Nanobody mutations at the surface of an ASCH domain

The surface this nanobody covers has a strand with exposed hydrophobic side chains, glycine-containing loops with accessible backbone, an acidic patch beside a tryptophan, and a helix bearing arginines and glutamates. It belongs to an ASCH domain-containing protein from Alphaproteobacteria. Every structure and binding outcome here comes from computation, with no experiment behind it.

Target sequence: MTPEQSSYWQAFCEATGHDRPPEDVFAFGDSPGLADELLALVLADRKKATASHSRWHELGEEPLPRPGDLALVLDGRGKPACIIRTSRVDRHPIKDTTEEFAWAEGEGDRSLSWWMDAHITYWTREAAREGYAFNTGQDAIFHRFDRIWP

Starting nanobody: EVQLVESGGGLVQPGGSLRLSCAASGFTLRRYYVSWVRQAPGKGLEWIGRIKTGGDTDYNPSLKSLVTISRDNSKNTLYLQMNSLRAEDTATYYCARSMSPDFDGDEPLEGLAYWGQGTTVTVSS

Modelled complex:
């Protein structure tokens, strides 16, 4: 953590009695503009979920989030912006994504059709970049969270 | 706790070679873009290059012939091999992790959230 990120986390710890470092420190998305956009949705309590391809967890390259895990969320400039707590983690085929989850993720028009188109586009690009074959019969990790600070 | 610890710096003669290490803890190094960056005395930061999640590398064009970035995922460690070192390569060398998996900033130094303390390389006769 940077000094600014550490100070933000310490203020949270002092206010709440929490005594551990964050399980993760990250920004949403893959660019500064997207990070700021998705963060705005989290700060508005609109975005309360995210999904990732199960491949990364199966390869041991990303730890699975667990209910109760805390993460420090950064803006597109690396400034601390909020703290989220994992509330639920599910794993199932991408094709079985629900309208409820698409609504919870809060992106686009919050419809399942928009969600599916956006994520197929994203994972197709990721698969080409990473050299794996993508299809919607593969699993994703469906991660739900709440903003707990501020 | 996310940490990056650089090592392997020291004194080297002009024309020599040096391999720097960056030991990562608190995250899986393969899942992030991780850069090498240096700062010569009295100068600004200079981006050297990075390794991406798929293992591909990007380099600063002015340094590409002199450096090689690699990683050992079993040790969660990033490496910088430097060859044909010159006096102007004297600097503190840092490794820095992106803010999220696959995060690509608009500029080479943009989107780097975690930095190590650095290791100093001195190229001198």
């Amino acid at each position: 953590m940077t000094p600014e990120q550490s100070s933000y986390w310490q203020a949270f710890c002092e206010a709440t009695g929490h005594d551990r470092p964050p399980e993760d420190v990250f920004a949403f998305g893959d660019s500064p503009g997207l990070a700021d956009e998705l963060l705005a949705l989290v700060l508005a309590d609109r975005k309360k979920a995210t999904a990732s391809h199960s491949r990364w967890h199966e390869l041991g390259e990303e730890p699975l989030p667990r209910p109760g895990d805390l993460a420090l969320v950064l803006d597109g400039r690396g400034k601390p912006a909020c703290i989220i707590r994992t509330s639920r983690v599910d794993r199932h085929p991408i094709k079985d994504t629900t309208e409820e989850f698409a609504w919870a993720e809060g992106e686009g028009d919050r419809s399942l059709s928009w969600w599916m188109d956006a994520h197929i586009t994203y994972w197709t690009r990721e698969a080409a970049r990473e050299g794996y074959a993508f299809n919607t019969g593969q699993d994703a990790i469906f991660h739900r969270f709440d903003r707990i600070w501020p | 706790e996310v940490q990056l610890v650089e090592s392997g710096g020291g004194l080297v003669q002009p024309g020599g070679s040096l391999r720097l290490s960056c030991a990562a803890s608190g995250f899986t190094l393969r899942r992030y873009y991780v850069s090498w960056v240096r700062q010569a005395p009295g100068k600004g930061l200079e981006w050297i290059g990075r390794i991406k999640t798929g293992g591909d590398t990007d380099y600063n064009p002015s340094l590409k012939s002199l450096v090689t970035i690699s990683r050992d995922n079993s040790k969660n460690t990033l490496y910088l091999q430097m060859n044909s070192l010159r006096a102007e390569d004297t600097a503190t060398y840092y490794c820095a992790r992106s803010m999220s998996p696959d995060f690509d900033g608009d500029e080479p130094l943009e989107g780097l959230a975690y930095w190590g303390q650095g290791t100093t390389v001195t190229v001198s006769s």

Numbering runs sequentially along each chain, without an antibody scheme. At the start, the binder's CDR1 meets target Trp56, Glu61 and Glu62, while CDR2 reaches target Glu130. CDR3 follows the target from Val25 to Pro32 and also touches Arg129 and the stretch from Leu74 to Gly78. Each variant is compared with the reference, meaning the best design so far.

D102E+G105S raises predicted affinity. In CDR3, Asp102 forms a salt bridge with target Arg129 but lies near the like charges of Glu126 and Glu130. The longer Glu102 keeps the bridge and clears those two in this model, though it approaches target Asp30. Ser105 rests against target Pro32, which glycine only grazes, and CDR1 gains contacts with target Trp56 and Glu62. Either mutation could be responsible, and both enter the reference.

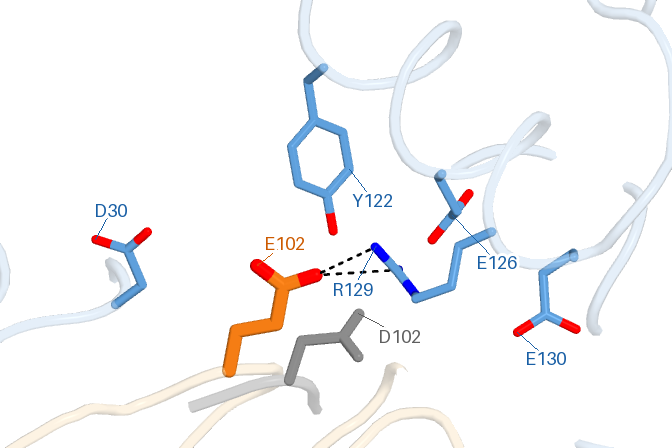
D102E near target Asp30, Glu126, Arg129 and Glu130, with the old side chain gray, the new one orange and target residues blue. Only one of the repeated predictions is pictured each time, with dashes for its possible hydrogen bonds; the text counts only contacts that most of the models share.

With M99I+F103Y, predicted affinity falls sharply, and no reliable complex emerges. In the reference, binder Met99 lies against target Ala27, Leu74, Gly76 and Gly78, while Phe103 covers target Asp30 through Pro32, Ala35 and Gly76. Branched isoleucine may fit poorly where flexible methionine lies, or the tyrosine hydroxyl may lack room.

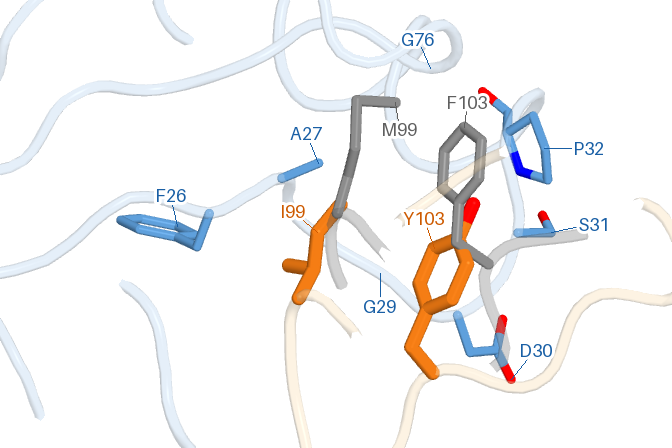
M99I+F103Y with target Ala27, Asp30, Pro32 and Gly76.

R30Y+S100V also brings a large fall in predicted affinity, leaving the binding mode uncertain. Arg30 in CDR1 forms salt bridges with target Glu61 and Glu130, and Ser100 in CDR3 hydrogen bonds to the target backbone at Ala27 and Gly29. Tyrosine lacks the charge and valine the hydroxyl, so either loss could matter.

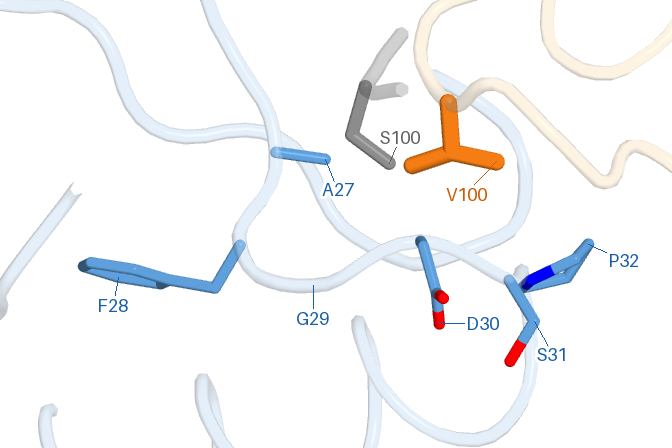
S100V beside target Ala27, Gly29 and Asp30.

R31G lowers predicted affinity steeply, and the nanobody cannot be placed with confidence. Binder Arg31 lies against target Trp56 and pairs with Glu62. Its long, positively charged side chain seems well suited to an aromatic ring beside an acid, and glycine gives that up while probably loosening CDR1.

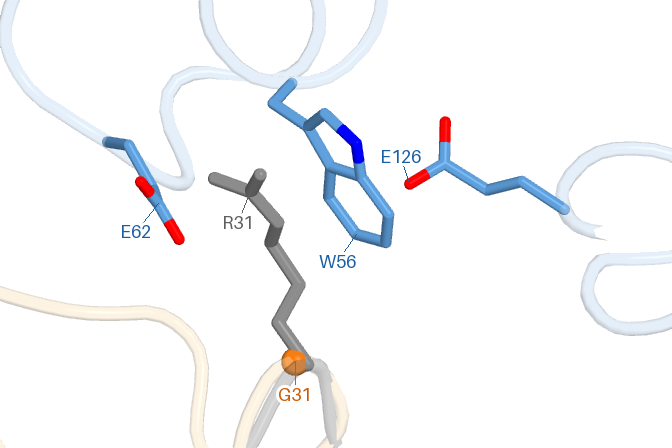
R31G laid onto the reference pose, with target Trp56, Glu62 and Glu126.

Predicted affinity drops far with G26V, which yields no trustworthy pose. Binder Gly26 only brushes target Pro63, so lost contacts do not explain the result. CDR1 may need a backbone shape that glycine allows, or there may be no space for valine.

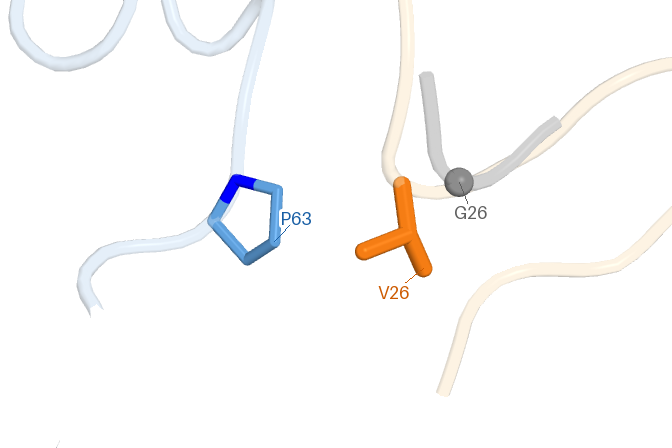
G26V next to target Pro63.

S100Y sends predicted affinity far down, with no convincing bound arrangement. The small hydroxyl of binder Ser100 reaches the target backbone at Ala27 and Gly29, whereas tyrosine holds its hydroxyl beyond a bulky ring. This suggests a tight site for a small polar residue, which also fits the earlier variant containing valine.

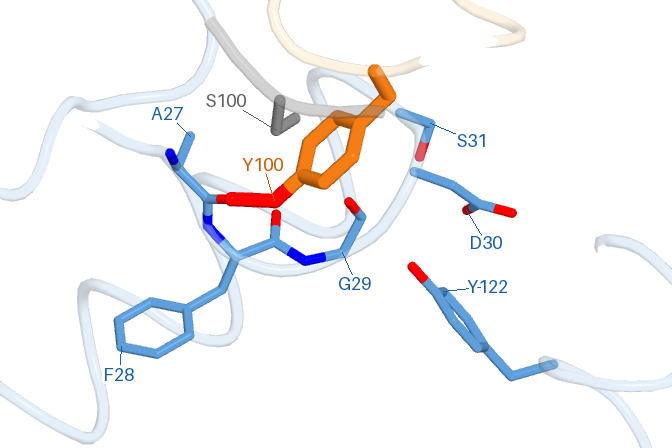
S100Y with target Ala27, Gly29 and Tyr122.

For F103Y+A113D, predicted affinity falls heavily and the complex is unresolved. Binder Ala113 lightly touches target Met1, Gln5, Val25 and Leu74, a largely nonpolar setting that may disfavor aspartate. Tyrosine again alters the binder ring covering target Asp30 through Pro32. Both variants containing F103Y fare badly, but neither isolates it.

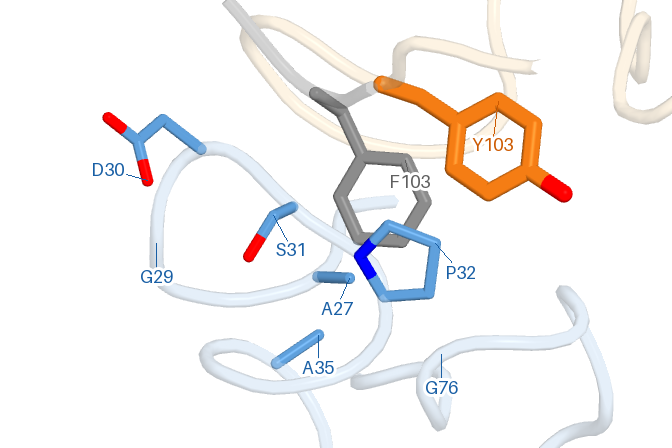
F103Y near target Asp30, Ser31, Pro32 and Ala35.

Predicted affinity rises with E110I. Glu110 in CDR3 forms a salt bridge with target Arg77, and Ile110 instead packs against that residue while binder Glu107 takes up the charge pairing. Arginine offers a hydrocarbon stem as well as a charged tip, and the binder plausibly now uses both. Binder Thr53 also gains a hydrogen bond to target Arg129, although Phe103 loses touch with target Ala35 and Gly76. Ile110 is carried forward.

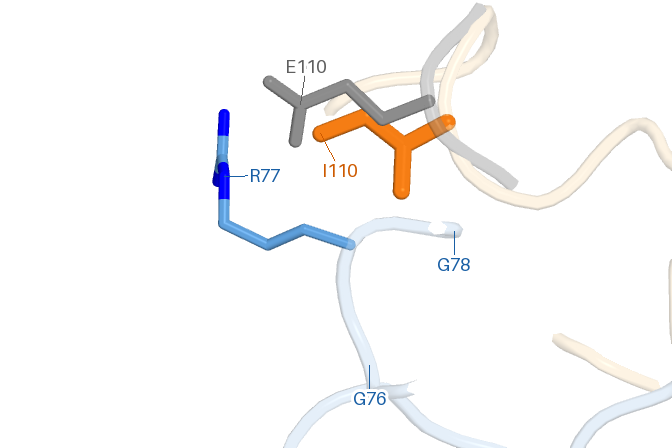
E110I beside target Gly76, Arg77 and Gly78.

R30H+E102Q cuts predicted affinity severely and gives no dependable pose. In the current reference, binder Arg30 pairs with target Glu61 and Glu130, and binder Glu102 with target Arg125 and Arg129. Glutamine is neutral and histidine mostly so, which probably removes both sets of salt bridges, though their separate costs are unknown.

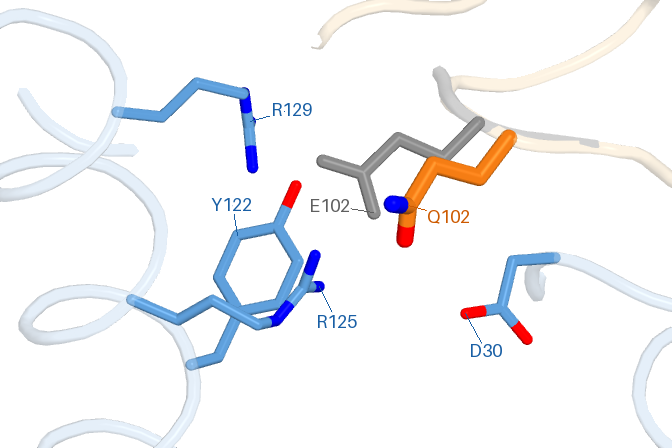
E102Q laid onto the reference pose, with target Asp30, Arg125 and Arg129.

E102N lowers predicted affinity. Binder Asn102 still touches target Arg129, but the salt bridges to it and Arg125 are gone. Binder Thr53 also loses hold of target Arg129, and Thr28 loses its backbone hydrogen bond to target Glu62. A negative charge with enough reach appears worthwhile here, even with target Asp30 nearby.

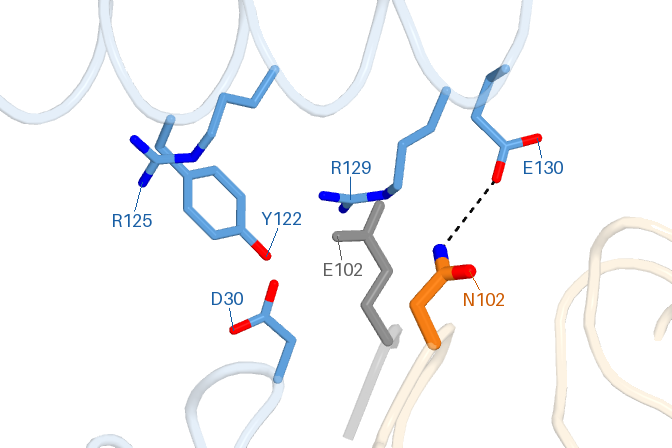
E102N with target Asp30, Arg125 and Arg129.

T28A gives a rise in predicted affinity. In CDR1, alanine sits against target Trp56 and Glu61 and makes a backbone hydrogen bond to Glu62, just as threonine does, so the contacts do not explain the gain. Perhaps the smaller residue fits more easily or avoids burying a hydroxyl. Ala28 joins the reference.

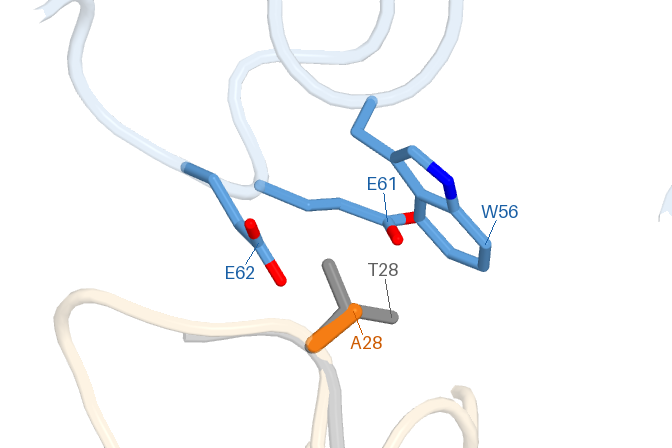
T28A near target Trp56, Glu61 and Glu62.

Predicted affinity falls with M99Q+E102G. Binder Gln99 keeps the backbone pairing and packing with target Ala27, but trades methionine's contacts with Phe26, Leu74, Gly76 and Gly78 for hydrogen bonds to the backbone of Asp75 and Gly78. Binder Gly102 cannot bridge to the target arginines, and CDR1 loses contacts with target Trp56 and Glu130. The new hydrogen bonds apparently do not cover the combined losses.

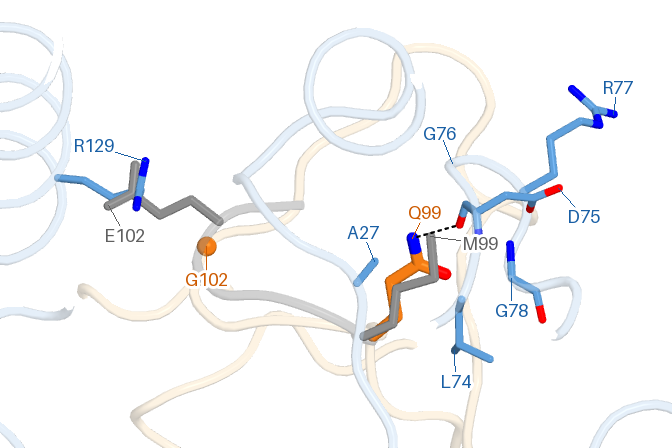
M99Q+E102G with target Ala27, Asp75, Gly78 and Arg129.

I110G produces a steep drop in predicted affinity. Binder Gly110 gains a backbone hydrogen bond with target Gly78 but gives up isoleucine's packing against Arg77. Farther away, binder Ala28 loses target Trp56 and Glu62. New contacts from binder Tyr32 to target Glu62 and from Phe103 to target Ala35 seem insufficient to compensate.

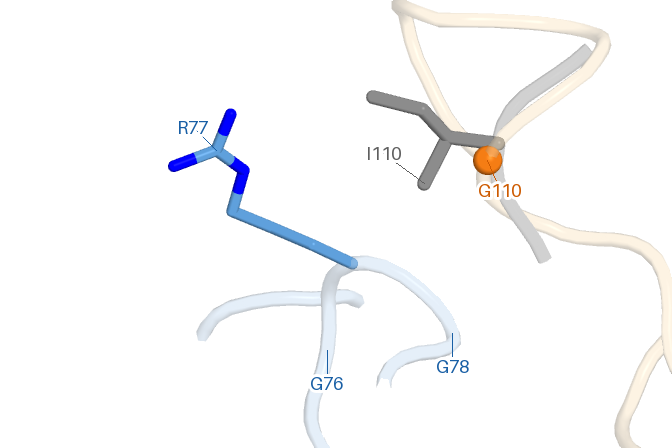
I110G beside target Gly76, Arg77 and Gly78.

With I110A, predicted affinity again falls a long way. Binder Ala110 both touches target Arg77 and bonds to the backbone of Gly78, yet binder Ala28 loses the same contacts and Thr53 leaves target Arg129. Both small replacements may let CDR3 settle closer to the target loop at the expense of the fit elsewhere.

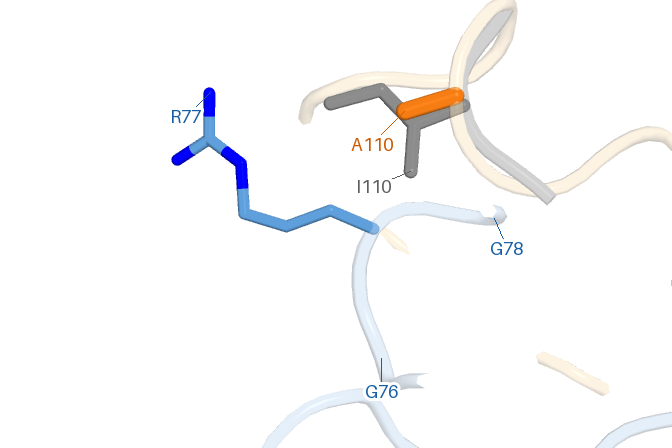
I110A with target Gly76, Arg77 and Gly78.

A113I+Y114Q greatly reduces predicted affinity. At the end of CDR3, Ile113 keeps alanine's contact with target Val25 and adds a backbone hydrogen bond with Met1. Binder Tyr114 lies against target Val25 and hydrogen bonds to its backbone and to Asp24, whereas Gln114 finds no lasting partner. Losing tyrosine looks the likelier cause, but isoleucine's bulk could contribute.

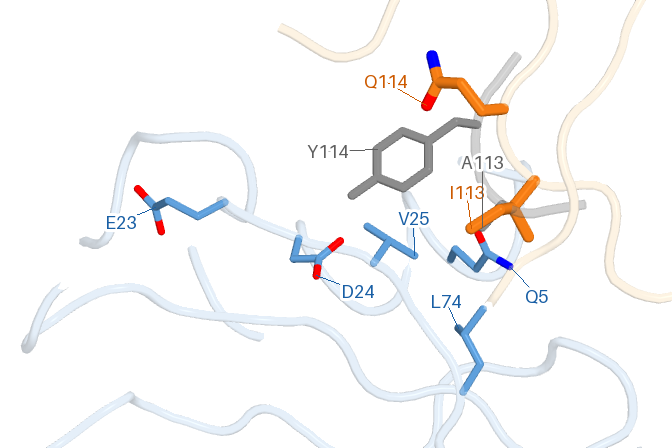
A113I+Y114Q near target Asp24, Val25 and Leu74.

Under R97K+Y114N, predicted affinity falls sharply. Binder Arg97 only skims target Val25 in the reference, and lysine makes no stable contact. Binder Asn114 scarcely reaches target Met1 and Val25, forfeiting tyrosine's packing and hydrogen bonds, and CDR1 loses contacts too. This again points toward Tyr114 without isolating it.

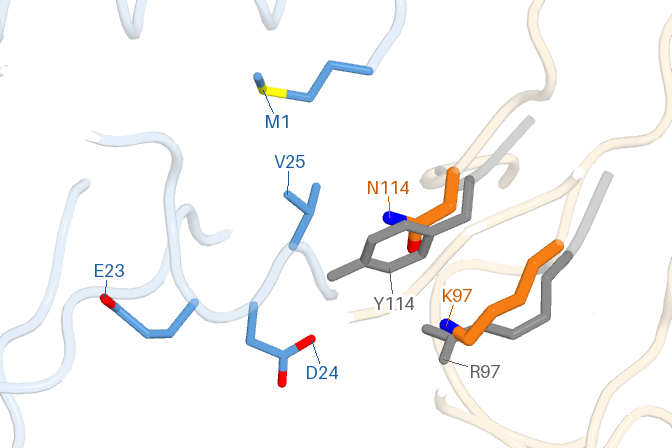
R97K+Y114N with target Met1, Asp24 and Val25.

S105V causes a large fall in predicted affinity. Binder Val105 rests on target Pro32 just as serine does, so the local contact offers no explanation. Elsewhere, binder Ala28 loses target Trp56 and Glu62, and Arg30 stops packing against target Glu130, while binder Tyr32 and Phe103 gain contacts. Valine's branching may reshape CDR3 and shift the whole nanobody.

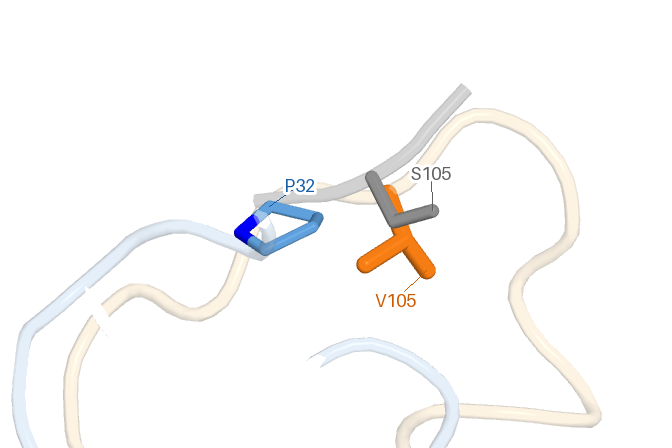
S105V next to target Pro32.

The best design overall is D102E+G105S+E110I+T28A, with a confidently modelled interface and predicted affinity far above that of the start.

Final nanobody: EVQLVESGGGLVQPGGSLRLSCAASGFALRRYYVSWVRQAPGKGLEWIGRIKTGGDTDYNPSLKSLVTISRDNSKNTLYLQMNSLRAEDTATYYCARSMSPEFDSDEPLIGLAYWGQGTTVTVSS

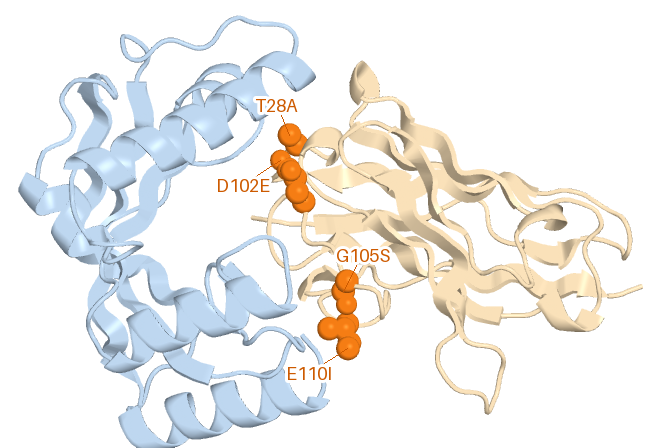
The final complex, with the target pale blue, the binder pale orange and side chains that differ from the start as orange spheres.

Against this target, the predictions favor a CDR3 that combines close packing with backbone hydrogen bonds. On the binder, that means a small polar Ser100, serine over valine at 105, and a substantial hydrophobic Ile110 against target Arg77, with binder Glu107 supplying the countercharge. Flexible Met99 and aromatic Phe103 and Tyr114 also look worth keeping, though that evidence comes from paired mutations.

The predictions also favor matching charges locally: binder Glu102 for target Arg125 and Arg129, and binder Arg30 and Arg31 for the acidic patch, alongside small residues at 26 and 28. They argue against removing those charges, adding bulk at binder positions 26 or 100, and shrinking Ile110, even when doing so adds a hydrogen bond.